Reading the interface of a minibinder and a Caballeronia host attachment protein

The surface that the binder covered was a face of β-strands and the loops beside it, on a host attachment protein from an unclassified Caballeronia. Small and aromatic hydrophobic side chains lay among charged ones on the strands, with a leucine-rich loop to one side and the C-terminal tail nearby.

Target sequence: MTAITWVLAADDSRARIFETRGLKLDLRQIEELRNPAPRAPQSNERDRQFAKTVAEMLERSRVNHRFDRLRLAVEPRFLGTLREYLSIEIQKLVHEDASEDSAGMSARRPF

Starting binder, 66 residues in three helices: SELFEELMRQAPRFVEEFEKSGGNDKLYRRAILDLFKSRISQLSDSEARKVRRAIRRSYKKIKRHQ

Folding the sequences together gives this model.
């Protein structure tokens, strides 16, 4: 059976879900959410509402068995907010924190 | 390994698509880079070196044609 991996790429304004199957690197966008609230300085409530919306979408998708593995490629500040709303079941499906991958890339090359 | 062979096969296309994404699709670039680095981390040191070398060759080729 081919494993389905979702990659959430997000910041405080947009969240995009990409899907790949098996060992491929082909990413296909399957979902996009835009934060409807305009960006404003010091607006923690704006960020929390969007994070809640993203977390609810992930939970619905988990219950519907849409993916086997989840990766979070999320801007670090927003990731902190998002983690507050992720269910324990979602957190169990997260493979390798994206922040660990970023930190391990102390080299200035993307490759 | 099967992962190694797949990554070697995909290397030129991966670099081409990554460079095409530029600044216009930063979330796509974040996603594909995260996935690639995760896959590389699953290889032996020897296999990872070979994949990175292939990626670097493809990258240099693209830079020459800019």
């Amino acid at each position: 059976m081919t494993a389905i991996t979702w990659v959430l790429a997000a910041d405080d304004s947009r969240a995009r879900i990409f899907e790949t199957r098996g060992l491929k690197l082909d990413l296909r966008q399957i979902e996009e959410l835009r934060n409807p609230a305009p960006r404003a300085p010091q607006s923690n409530e704006r960020d929390r509402q969007f994070a809640k919306t993203v977390a609810e979408m992930l939970e619905r998708s988990r219950v519907n068995h849409r993916f086997d593995r989840l990766r979070l490629a999320v801007e670090p500040r927003f990731l902190g907010t998002l983690r507050e709303y992720l269910s324990i079941e979602i957190q169990k499906l997260v493979h390798e924190d994206a922040s660990e991958d970023s930190a391990g890339m102390s080299a200035r090359r993307p490759f | 390994s099967e992962l190694f062979e797949e990554l070697m096969r995909q290397a030129p296309r991966f670099v081409e698509e990554f460079e095409k994404s530029g600044g216009n699709d930063k979330l796509y670039r974040r996603a594909i880079l995260d996935l690639f680095k995760s896959r590389i981390s699953q290889l032996s040191d020897s296999e990872a070196r070979k994949v990175r070398r292939a990626i670097r060759r493809s990258y240099k080729k693209i830079k020459r044609h800019q």

All structures and effects on binding came from computer modelling, and none was measured.

Helix 2 of the binder lay across the strands, from Leu27 and Ala31 to Asp34 and Ser38. Helix 1 ran along target Leu23, Lys24 and Leu25, and helix 3 touched the tail at target Phe111. Below, residues belong to the binder unless assigned to the target. Each mutant was compared with the parent sequence, meaning the best design up to that point.

The first mutant carried Y28L, K50R and H65N, and predicted binding was greatly reduced. Tyr28 in helix 2 had rested against target Phe18 and Leu27, whereas leucine reached only the phenylalanine. The binder shifted, losing salt bridges to target Asp11 and Asp26. Positions 50 and 65 made no lasting contact, and the loss could not be assigned to any one change.

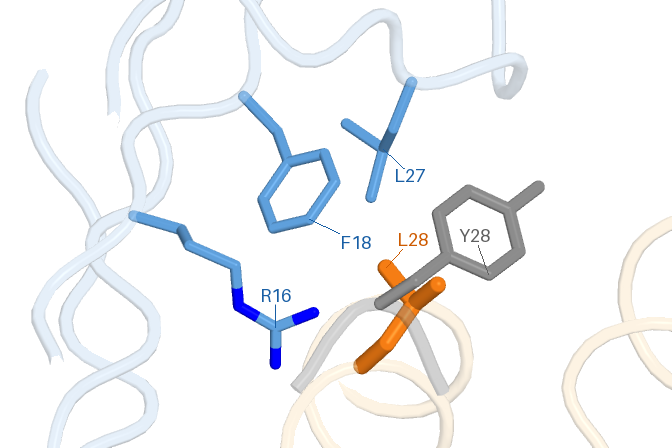
Y28L beside target Arg16, Phe18 and Leu27, with the old side chain gray, the new one orange and the target's residues blue. These views use one predicted model apiece and draw its polar contacts as dashes; the discussion ignores those that don't recur across predictions.

With E2I, L27W and S41Y, predicted binding was also sharply reduced. Leu27, early in helix 2, had fitted against target Ala9, Ala10, Arg14 and Arg16. Tryptophan kept the first of these but otherwise lay toward target Asp11 and residues 73 to 75, where Arg30 lost contacts, suggesting that the large ring crowded its neighbor. Ile2 only grazed the target, and Tyr41 stayed clear.

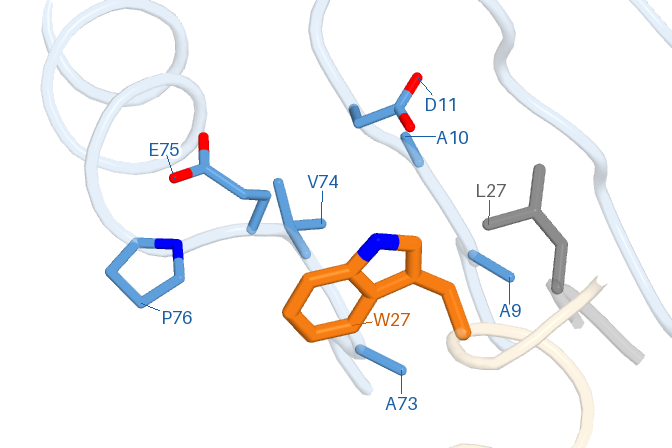
L27W among target Ala9, Asp11, Ala73, Val74 and Glu75.

Q10A, K37E and R52E together reduced predicted binding. Gln10 in helix 1 had lain against target Lys24 and Leu25 and hydrogen-bonded to the latter's backbone, which an alanine side chain cannot do. Phe14 and Ile32 also left that leucine. Glu37 made no contact, while Glu52 in helix 3 gained a salt bridge to target Arg108 that apparently did not make up for a looser hold on the loop.

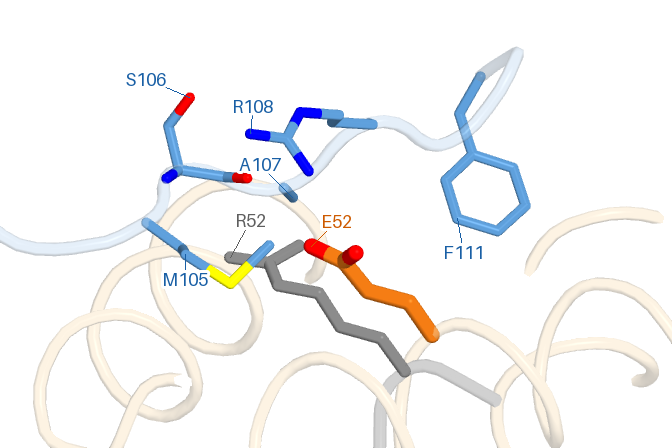
R52E near target Arg108 and Phe111.

The combination of K26P, I32K and S58H improved predicted binding. Ile32 in helix 2 had touched target Leu25 and Leu27. Lysine kept the second contact and hydrogen-bonded to the backbone of the first, its long hydrocarbon stem and polar tip plausibly suiting a hydrophobic loop with exposed backbone. Pro26 gave up a salt bridge to target Asp11, although proline often fits well at the start of a helix. His58 made no contact. None of the three was isolated, and all passed into the new parent sequence.

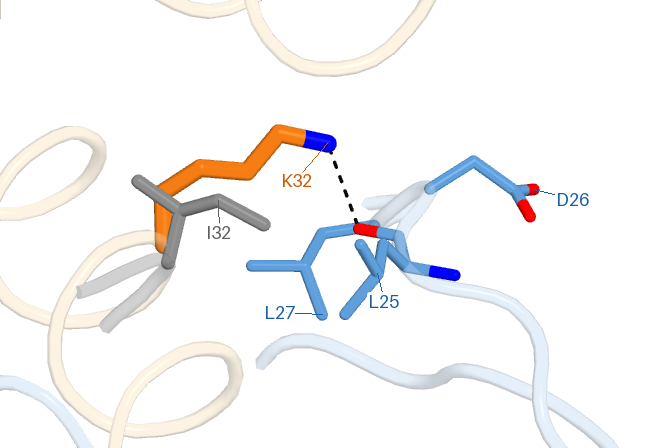
I32K beside target Leu25, Asp26 and Leu27.

When E6A, K37R and H65N were added, predicted binding improved. Ala6 in helix 1 lay against target Leu23 as glutamate had, perhaps helpfully removing a charge from beside a hydrophobic group. Neither Arg37 nor Asn65 held the target. Phe36 gained target Phe111 while Leu3 lost target Leu23, so the contacts offered no clear explanation. This mutant became the parent sequence.

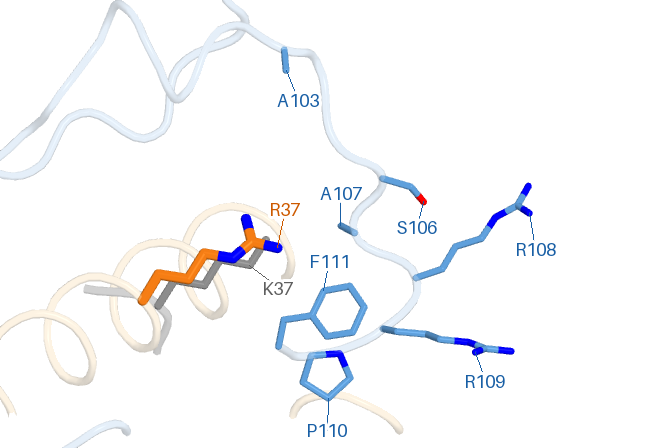
K37R near the target's tail, including Arg108, Pro110 and Phe111.

Predicted binding was greatly reduced by E16R, Y28L and F36G, and the binder could not be placed reliably. In the parent sequence, Glu16 had been clear of the target, while Tyr28 and Phe36 met target Phe18 and Phe111, respectively. Losing both rings, and putting flexible glycine into helix 2, may have undermined both the packing and the helix.

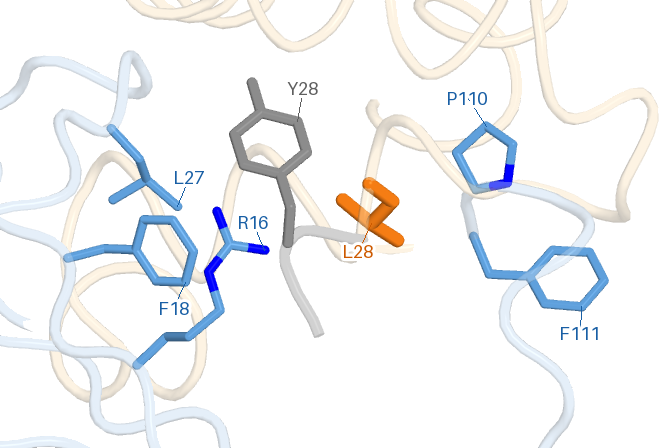
Y28L, laid onto the parent's pose, near target Phe18, Leu27 and Phe111.

The next mutant combined G23P, K32I and S38L, which reduced predicted binding. Ile32 still touched target Leu27 but could not make lysine's backbone hydrogen bond. Leu38 likewise stayed against target Arg71 without serine's hydrogen bond. Pro23, in the loop before helix 2, made no contact, and Arg56 came near the like-charged target Arg109. Trading two polar interactions for purely hydrophobic ones may have contributed.

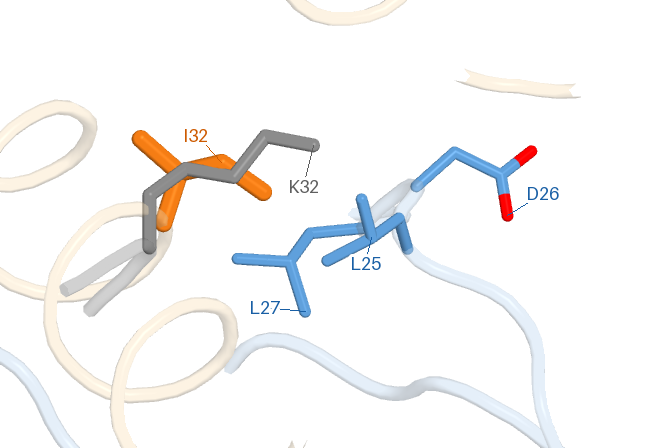
K32I next to target Leu25, Asp26 and Leu27.

E2R, Y28L and D45P left predicted binding about unchanged, and the parent sequence was kept. Leu28 took over tyrosine's contact with target Phe18, Arg2 only brushed target Leu23, and Pro45 lay off the interface. Leucine was therefore tolerable at position 28 here, so Y28L alone was unlikely to explain the earlier losses. Lys32 also let go of the target's loop, suggesting that its hydrogen bond was not indispensable.

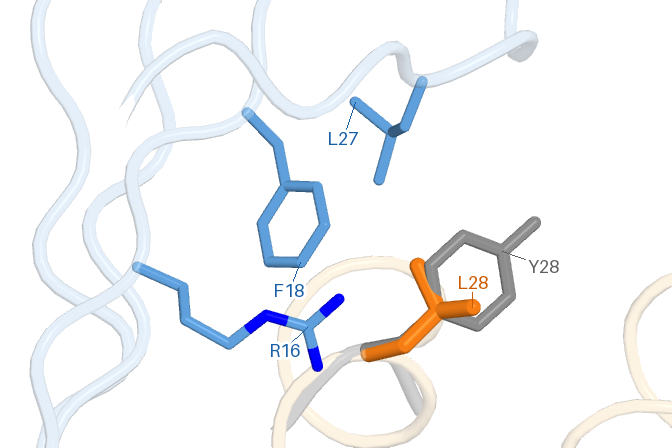
Y28L facing target Arg16, Phe18 and Leu27.

For E2V, L33I and R39G, predicted binding was strongly reduced. Val2 and Ile33 preserved the contacts with target Leu23 and Pro110. Arg39, late in helix 2, had lain against target Leu23 and hydrogen-bonded to the backbone of target Gly22, and glycine did neither. Phe14 and Phe36 also lost their previous partners. The missing side chain and added helix flexibility made R39G the likeliest cause.

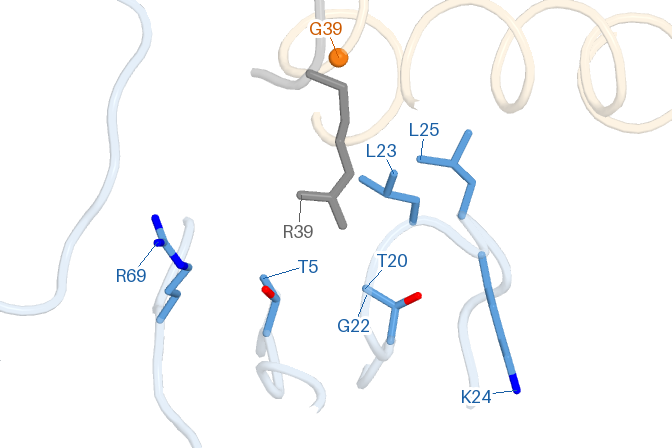
R39G beside target Gly22, Leu23, Lys24 and Leu25.

After E2Q, F14Y and L33F, predicted binding was essentially unchanged. Tyr14 in helix 1 stayed on target Leu25 and added a hydrogen bond to the backbone of target Pro110. Phe33 spread beyond that proline to target Met105, Ala107 and Phe111, while Gln2 hardly met the target. Phe36 lost its own tail contact, however, and the broader coverage of the tail brought no net gain, so the changes were not kept.

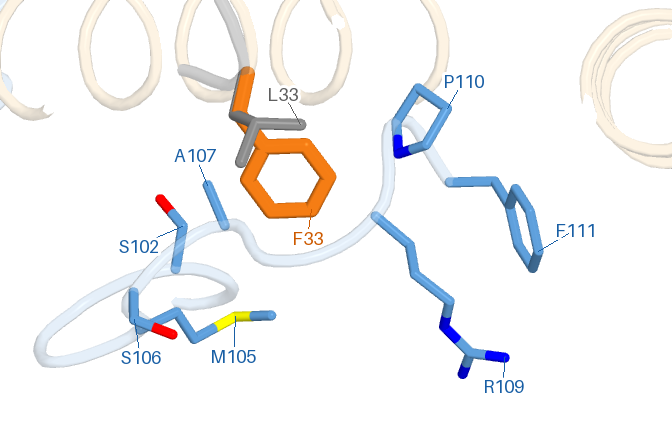
L33F among target Met105, Ala107, Pro110 and Phe111.

A large reduction in predicted binding followed F14I, R30F and R52Y. Arg30 in helix 2 had stretched along target Ala73, Val74 and Glu75, but the rigid phenylalanine merely grazed the alanine. Ile14 still reached target Leu25, and Tyr52 touched nothing steadily. Phe18, Leu33 and Phe36 all lost the target's tail, so the damage may have involved wider repacking, possibly from removing the ring at position 14.

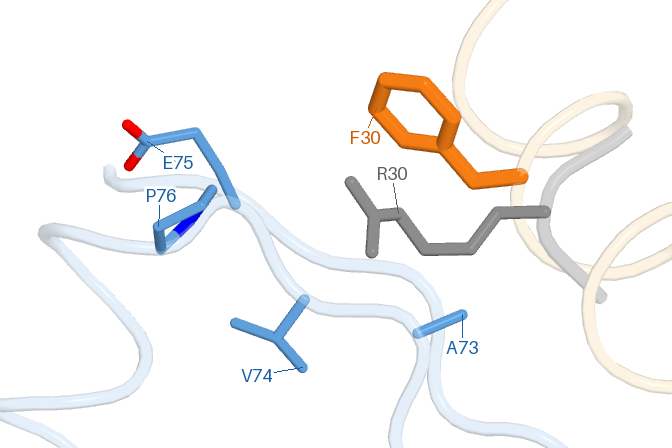
R30F opposite target Ala73, Val74 and Glu75.

Q10R, A31E and R37L greatly reduced predicted binding and left no dependable model of the complex. In the parent sequence, Gln10 had hydrogen-bonded to the backbone of target Leu23 and Leu25, Ala31 had sat against target Val7 and Phe18, and Arg37 had been free. Forcing a charged glutamate onto that hydrophobic patch was probably costly, though replacing the glutamine could also have mattered.

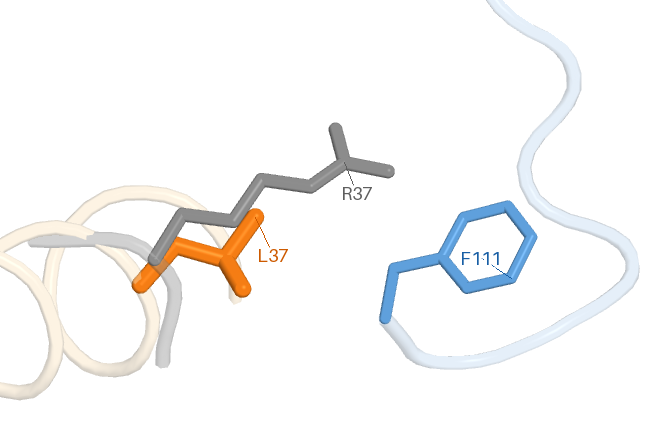
R37L, laid onto the parent's pose, with target Phe111.

Predicted binding was about unchanged with D25A, L27Q and R39L, which were not carried forward. Ala25, in the loop before helix 2, lost the salt bridge to target Arg16. Gln27, close to leucine in size, stayed against target Ala9 and Arg16 and hydrogen-bonded to the backbone of target Ala9 and Arg14. Leu39 only skimmed the target's loop. Either the new bonds offset the losses, or the lost contacts had contributed little.

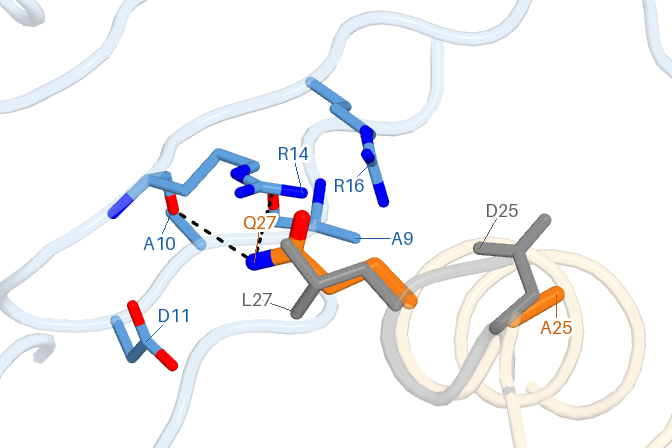
L27Q and D25A beside target Ala9, Arg14 and Arg16.

In the mutant with F14A, F18W and Y28K, predicted binding was greatly reduced. Each new residue kept its predecessor's partner: Ala14 met target Leu25, Trp18 met target Pro110, and Lys28 met target Phe18. Leu35 lost target Thr20, but the contacts explained little. Alanine fills far less space than phenylalanine, and lysine brought a charge to a hydrophobic site, so the packing may have been poorer despite the similar partners.

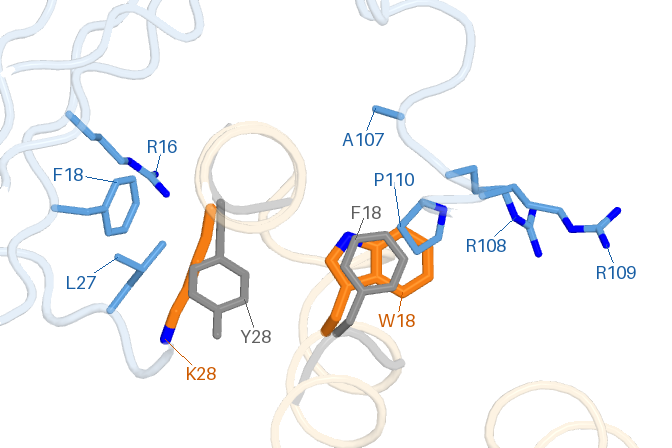
F18W and Y28K near target Phe18, Leu27 and Pro110.

E17G, L27V and R30Y gave reduced predicted binding. The shorter, branched Val27 touched target Arg16 and Phe18 but no longer reached target Ala9, Ala10 or Arg14. Tyr30 kept only target Ala73, and Ala31 came away from target Val7, suggesting that helix 2 sat less well on the strands. Gly17 gave up a marginal contact with target Asp26 and may have loosened helix 1.

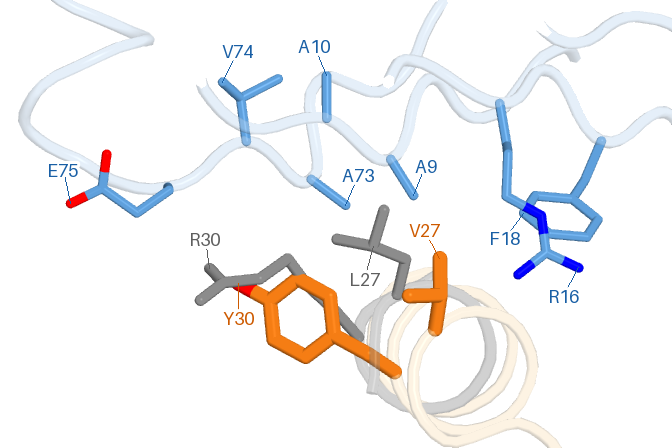
L27V and R30Y with target Ala9, Arg16, Phe18 and Ala73.

Predicted binding was reduced with L3A, R30Q and K32P as well. Position 3 was marginal before and after, and Gln30 retained just a light touch on target Ala73. Pro32 stayed against target Leu27 but lost the hydrogen bond to the loop. Because proline lacks a backbone amide hydrogen, it may also have distorted the middle of helix 2, where nearby Leu27 lost target Arg16.

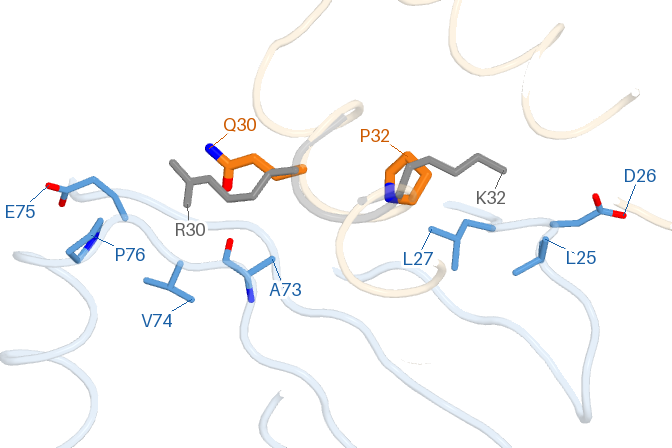
R30Q and K32P near target Leu25, Leu27, Ala73 and Glu75.

Combining A31L, K32Q and R39Y reduced predicted binding. Leu31 added target Ala9 to alanine's partners, and Gln32 preserved the backbone hydrogen bond to target Leu25. Tyr39 lay on target Leu23 and Leu25 without arginine's hydrogen bond. Meanwhile Asp25 lost its salt bridge, and Leu27 left target Ala10 and Arg14. The extra bulk at position 31 may have pushed this end of the helix out of place.

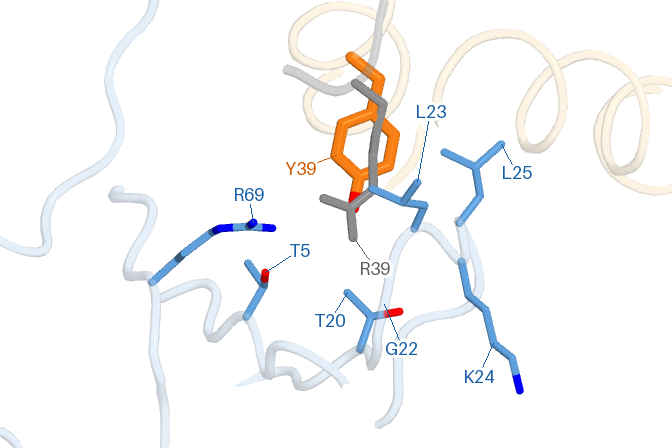
R39Y against target Gly22, Leu23 and Leu25.

With E2R, Y28L and R30A, predicted binding remained about unchanged. Arg2 and Leu28 held target Leu23 and Phe18, respectively, while Lys32 again released the loop. Ala30 gave up nearly all of arginine's contacts at little apparent cost. The earlier losses with phenylalanine, tyrosine or glutamine there thus probably reflected a poor fit of those side chains or their accompanying changes, more than a need for arginine.

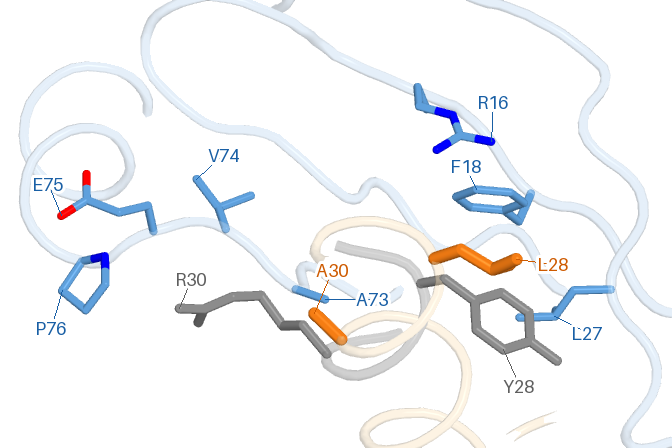
R30A and Y28L with target Phe18, Leu27, Ala73 and Glu75.

The best design overall was the fifth mutant, which carried E6A, K26P, I32K, K37R, S58H and H65N. Its predicted binding was improved over the start, and its interface was modelled with confidence.

Final sequence: SELFEALMRQAPRFVEEFEKSGGNDPLYRRAKLDLFRSRISQLSDSEARKVRRAIRRHYKKIKRNQ

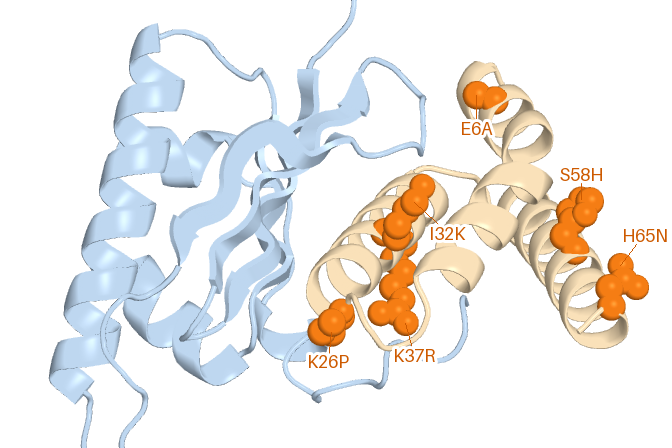
The final complex, with the target pale blue, the binder pale orange and the side chains that differ from the start as orange spheres.

Since changes came in groups, the preferences at single positions remained inferences. On the target's strands, the predictions favored a closely seated helix 2, with small Ala31 against target Val7 and Phe18, medium-sized leucine or glutamine at position 27, and tyrosine or, in some backgrounds, leucine at 28. Asp34 and Ser38 supplied polar partners for target Arg71. Along the target's loop, they favored hydrophobic packing from Leu7, Leu35 and an aromatic residue at 14, together with side chains able to hydrogen-bond to its backbone, chiefly Gln10 and Lys32. Position 39 accepted arginine or leucine, and position 30 arginine or alanine.

The predictions disfavored bulk or charge at 31, tryptophan or valine at 27, rings at 30, loss of the ring at 14, and glycine or proline within the body of helix 2. Extra contacts with the target's tail brought no dependable benefit, so what the predictions favored above all was preserving the fit to the strands and the leucine-rich loop.